# Designing a minibinder against a DinB-like protein

The target is a bacterial DinB-like domain-containing protein.

Target sequence: MDARIQLLLQVFDQAYTAPSWHGTPLRGAIRGVSARQALWRPGKNRHSIWDLVLHTAYWKCIVRRRLLRDPGISFPRAGANWPQLPMVKNEAAWRRDRALLENEHRLLRGAIARLDPRELRRRAWRSRWPVDTQVYGIASHDLYHAGQIQLLKRLMRR

The starting binder has 94 residues: NKKKKEKLLIELLELLLNHPQLKNNKDIKELKKEYKKAKKAAKKGKGDSKKLKAILMDAYAIFDEVQMEYFGSEDPDDPPNKKIKKLFKKYQKQ

The target's site combines helical residues, including W59, I62, R65 and R66, with loops around P71, A78–W82 and R123–W129. It offers both positive charge and nonpolar surface. All structures and binding effects here are computed, not measured in a laboratory.

## Trial 1: K43→E and G47→A

Neither binder residue, K43 in helix 2 or G47 in a loop, touches the target steadily. According to the prediction, the variant binds about as well as the starting design. The replacements also stay clear of the interface, which probably explains this. Neither is kept.

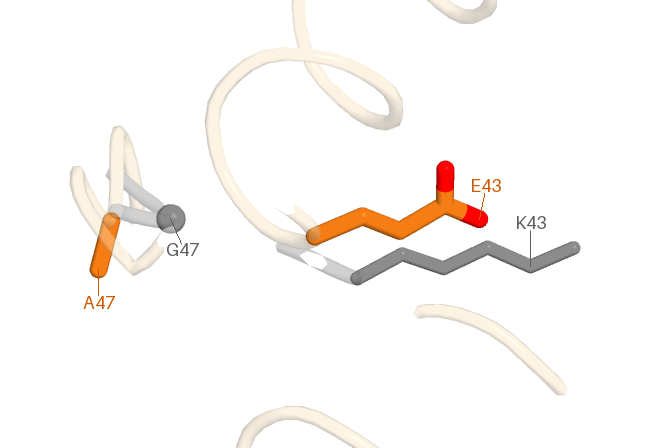
K43→E and G47→A, with no target residue close enough to draw; close-ups show old side chains gray, new ones orange and target residues blue. These views use one predicted model apiece and draw its polar contacts as dashes; the text follows the consensus of the predictions, so the two can differ.

## Trial 2: D58→V

The binder's D58, in helix 3, forms salt bridges with target R65 and R126. Due to D58→V, the modelled interaction is severely undermined. No reliable placement emerges, probably because a precisely positioned carboxylate is lost. The aspartate stays.

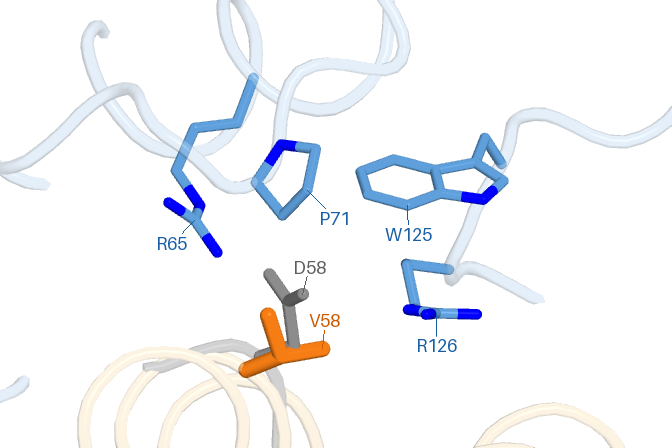
D58→V, overlaid on the earlier pose, with target R65 and R126.

## Trial 3: D58→E

The same bridging aspartate now gains a methylene group. D58→E leaves a far weaker predicted binder, with no dependable pose, and is dropped. Since the charge is preserved, the target's arginines seem to require aspartate's particular reach too.

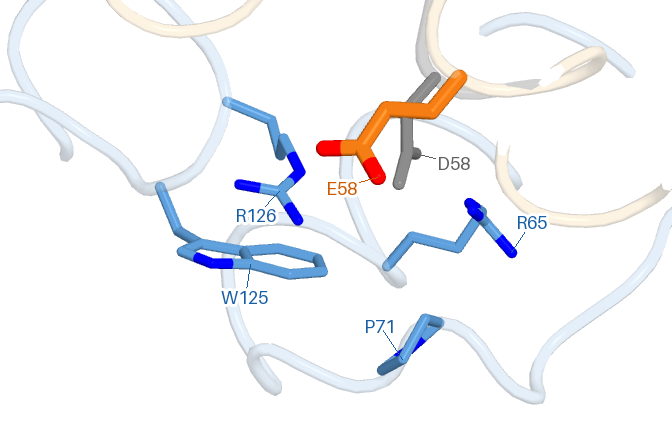
D58→E, overlaid on the earlier pose, with target R65 and R126.

## Trial 4: L31→F

The binder's L31, in helix 2, rests against target R126. If L31→F is introduced, predicted binding is greatly impaired, and the pose becomes uncertain. The larger, rigid ring may not fit beside the arginine, so leucine stays.

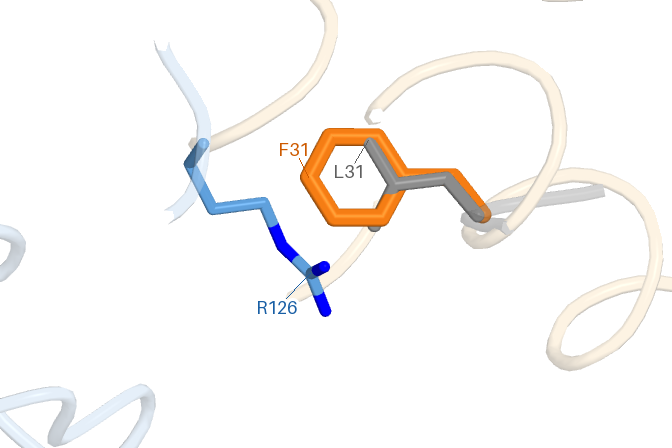
L31→F, overlaid on the earlier pose, with target R126.

## Trial 5: D58→S and E65→K

Besides the bridging D58, this alters the binder's E65 in helix 3, which lies against target W59 and pairs with R66. Following these changes, the binder is expected to bind far more weakly, and both are discarded. Its placement is unresolved. Losing both acids and putting lysine near an arginine could each contribute.

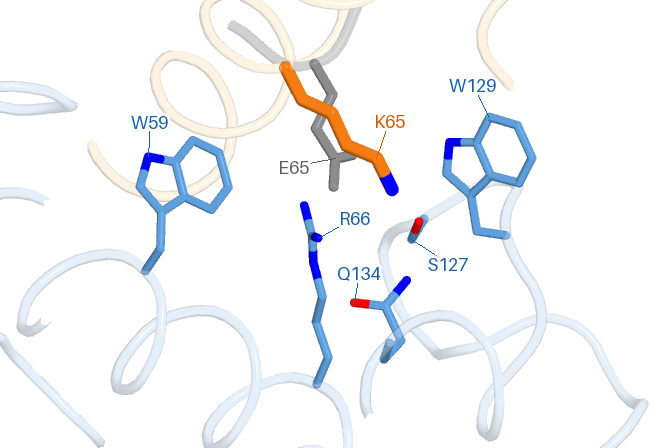
E65→K, overlaid on the earlier pose, with target W59 and R66.

## Trial 6: E30→Y, E65→W and E69→F

These binder glutamates, E30 in helix 2 and the others in helix 3, pair with target R126, R66 and R128 respectively. According to the prediction, the variant binds far worse than the best design so far, and it is set aside. No trustworthy pose appears. Aromatic rings can stack on arginine, but here they apparently cannot replace the charges collectively lost.

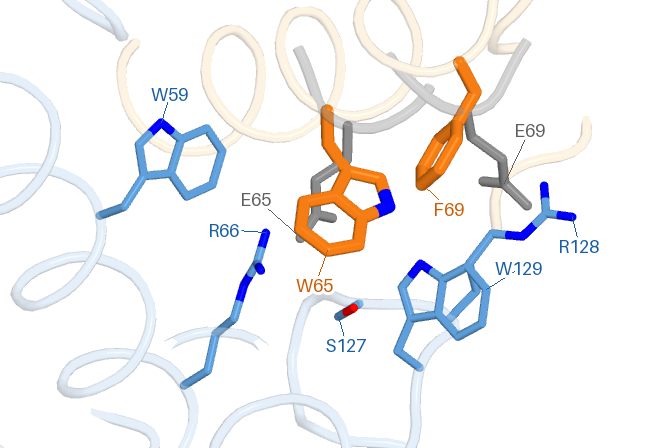
E65→W and E69→F, overlaid on the earlier pose, with target W59, R66 and R128.

## Trial 7: A61→E and E65→D

In helix 3, the binder's A61 nestles against target W59 and I62, while E65 reaches W59 and R66. Due to these changes, the computed interaction is badly undermined, leaving no reliable pose. Glutamate may crowd a nonpolar spot, or aspartate may fall short of R66. Neither is kept.

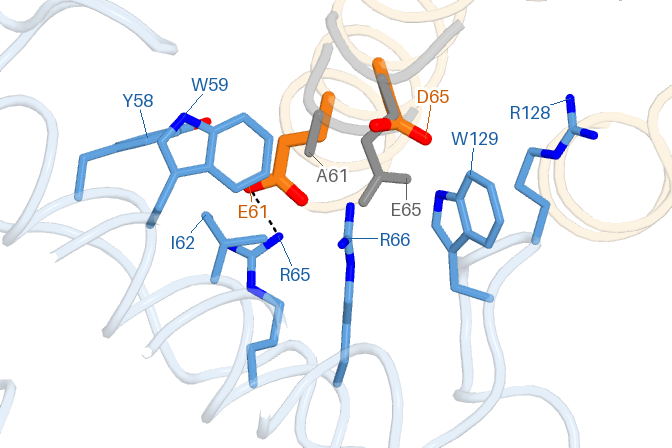
A61→E and E65→D with target W59, I62 and R66.

## Trial 8: A54→E

The binder's A54, in helix 3, hydrogen-bonds through its backbone to target R65. A54→E leaves a stronger predicted binder and is carried forward. Glutamate retains that bond and also touches target P71. The added contact plausibly helps, as may negative charge near R65, although no salt bridge appears.

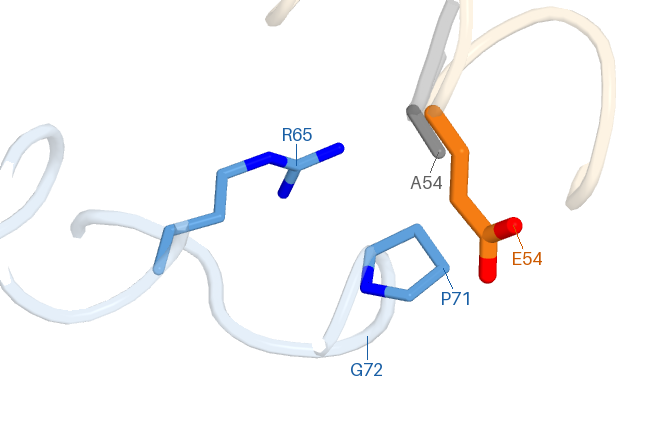
A54→E with target R65, P71 and G72.

## Trial 9: E34→Q, M57→W and D77→S

The binder's E34 (helix 2) pairs with target R126, M57 (helix 3) contacts target I62, R65 and S74, and D77 (a loop) grazes target N45. If these changes are introduced, predicted binding suffers greatly, so none is kept. The pose is uncertain. A lost salt bridge and tryptophan's bulk are both plausible causes.

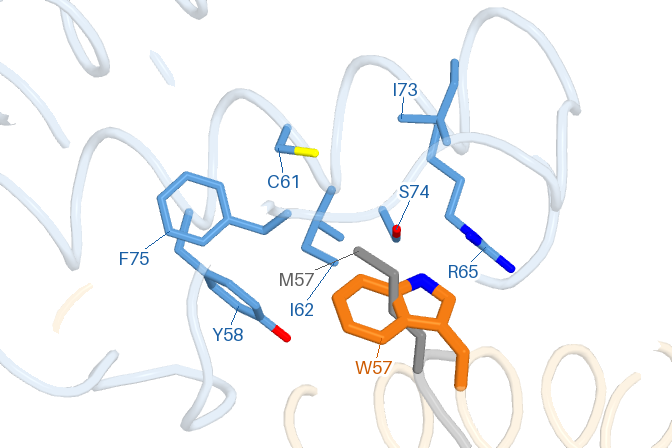
M57→W with target I62, R65 and S74.

## Trial 10: N24→D and M57→V

The binder's loop residue N24 has no lasting target contact, while M57 meets target I62, R65 and S74. Following these changes, the binder is predicted to bind more strongly, and both are retained. D24 stays off the interface and V57 touches only R65, so contacts do not explain the gain. A smaller side chain or the added negative charge might be responsible.

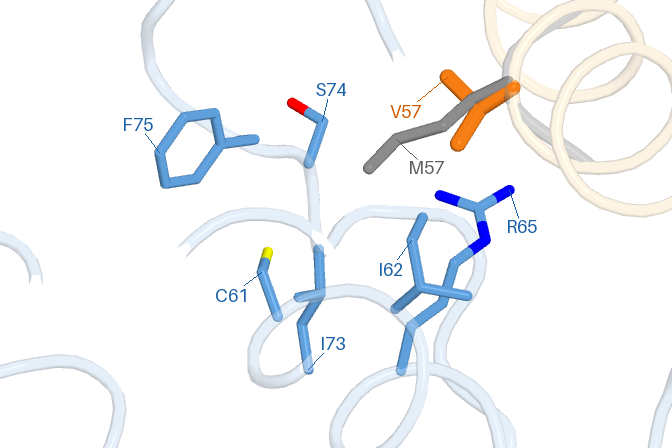
M57→V with target I62, R65 and S74.

## Trial 11: K26→P and E54→R

The binder's K26, in helix 2, brushes target R123, while E54 bonds through its backbone to R65 and touches P71. According to the prediction, this variant binds far worse than the best design so far, and it is dropped. P26 still brushes R123, and R54 keeps its contacts and adds target G72. Contacts thus offer no explanation, but repulsion near R65 or proline's backbone constraints might.

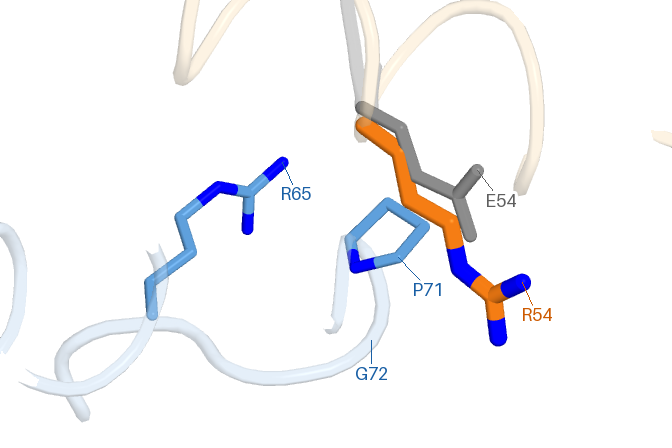
E54→R with target R65, P71 and G72.

## Trial 12: E54→D, D58→N and E69→Q

Along binder helix 3, E54 meets target R65 and P71, D58 bridges R65 and R126, and E69 pairs with R128. Due to these changes, the modelled interaction is greatly weakened, and all are discarded. No dependable placement emerges. Neutral amides cannot form salt bridges, a likely cause, though shortening residue 54 may also matter.

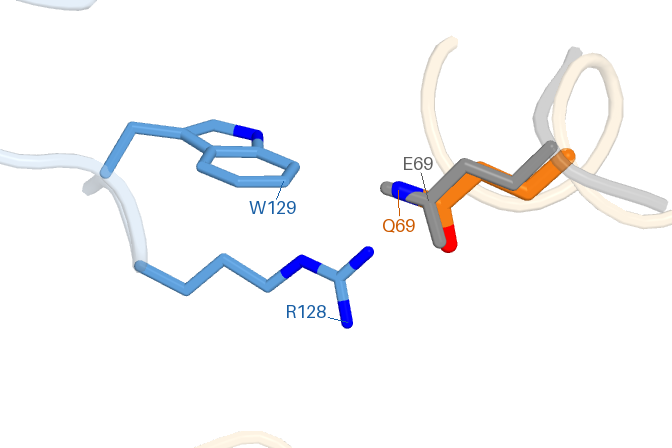
E69→Q, overlaid on the earlier pose, with target R128 and W129.

## Trial 13: K93→A

The binder's K93, in helix 4, makes no steady target contact. K93→A leaves a roughly equally good predicted binder. Alanine makes none either, suggesting that this position contributes little. Lysine stays.

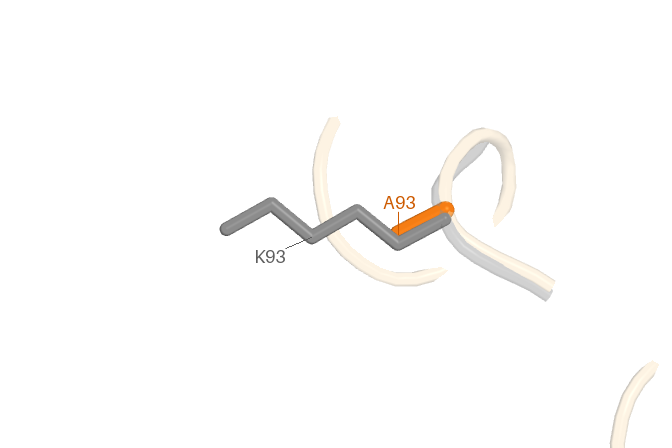
K93→A, with no target residue close enough to draw.

## Trial 14: N25→H, D27→S and D75→G

The binder's loop residues N25 and D75 lack steady target contacts. Its D27, in helix 2, pairs with target R123, touches R126 and hydrogen-bonds to the S127 backbone. If these changes are introduced, predicted binding improves, and all are carried forward.

H25 now lies against target R128, while G75 stays clear. S27 exchanges the salt bridge for a hydrogen bond and keeps the other contacts. Elsewhere, binder K26 settles against target R123, binder E30 pairs with R123, and binder E69 hydrogen-bonds to target W129. A closer fit along this target loop probably helps, but no single change can be credited.

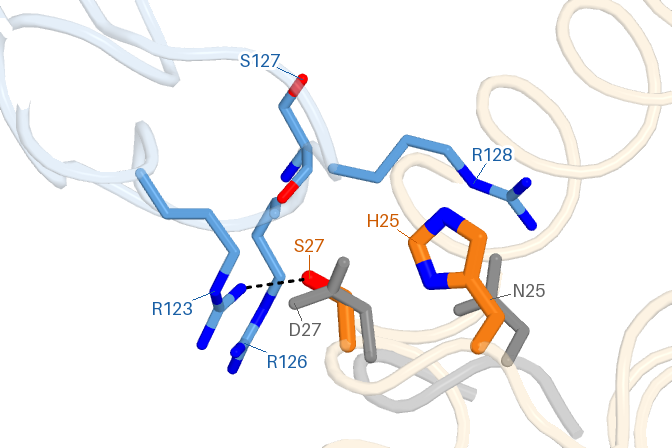
N25→H and D27→S with target R123, R126, S127 and R128.

## Trial 15: Q92→V

The binder's Q92, in helix 4, touches target A78. Following Q92→V, the binder is expected to bind about as strongly as before. Valine contacts target A78 and G79, but this peripheral packing seems to add little. Glutamine stays.

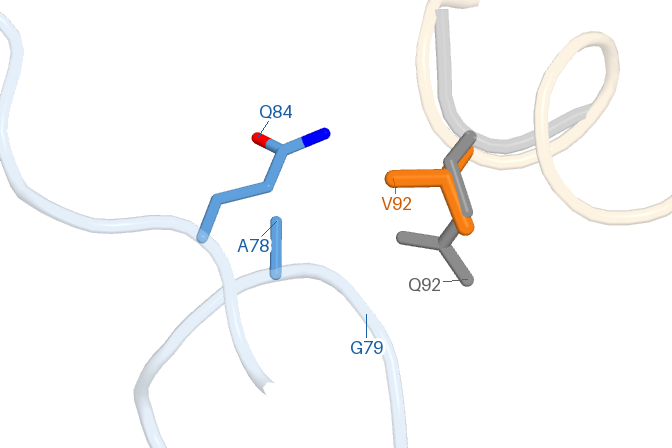
Q92→V with target A78, G79 and Q84.

## Trial 16: A61→I and I62→D

In helix 3, the binder's A61 sits against target W59 and I62, and its own I62 now only grazes target R66 and R126. According to the prediction, the variant binds far worse than the best design so far, and it is dropped. Its pose is uncertain. Isoleucine may overfill position 61, as glutamate may have done, or aspartate may disturb the binder's packing.

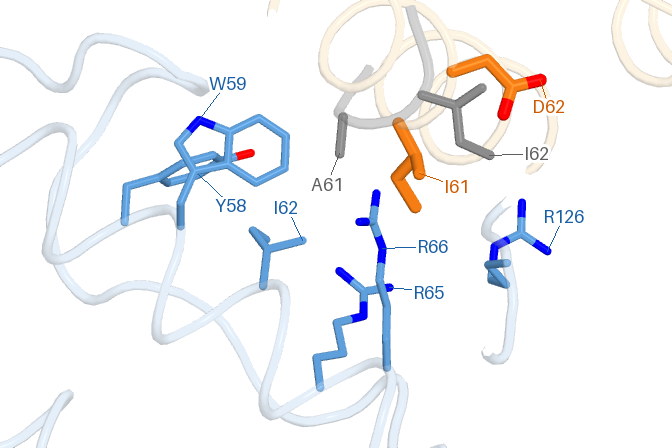
A61→I and I62→D with target W59, I62, R66 and R126.

## The final design and what the target wants

The overall best comes from trial 14 and carries N24→D, N25→H, D27→S, A54→E, M57→V and D75→G. It is predicted to bind far better than the start, with a confidently modelled interface.

Final sequence: NKKKKEKLLIELLELLLNHPQLKDHKSIKELKKEYKKAKKAAKKGKGDSKKLKEILVDAYAIFDEVQMEYFGSEGPDDPPNKKIKKLFKKYQKQ

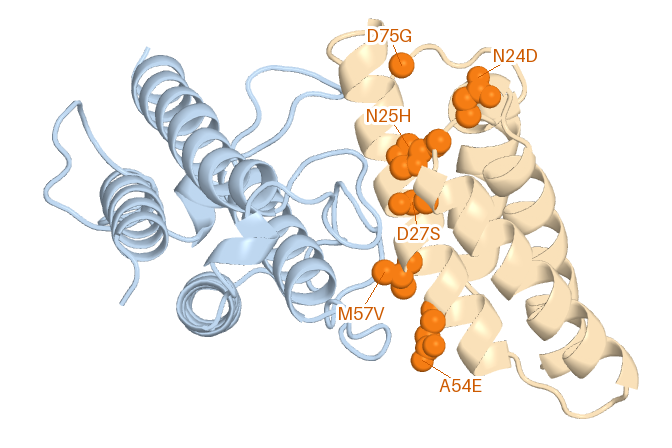
The final complex, with the target pale blue, the binder pale orange and changed side chains as orange spheres.

The predictions favor acidic binder residues facing the target's arginines. Aspartate at 58, between R65 and R126, is the clearest case, since even glutamate fares poorly. Glutamates at 30, 34, 65 and 69 complete the network with R123, R126, R66 and R128, although they were only tested in combined changes. Glutamate at 54, beside target P71, helps on its own.

Among the binder's packing positions, the predictions favor leucine over phenylalanine at 31 and, less certainly, alanine at 61 and valine at 57. H25 and S27 suit the target's R123–R128 loop as part of a combined change. Binder Y60, D64, E74 and F88 meet the target's G79–W82 loop, but their preferences are untested.

The modelled results argue against neutralizing or reversing the central acids and against adding bulk at close contacts.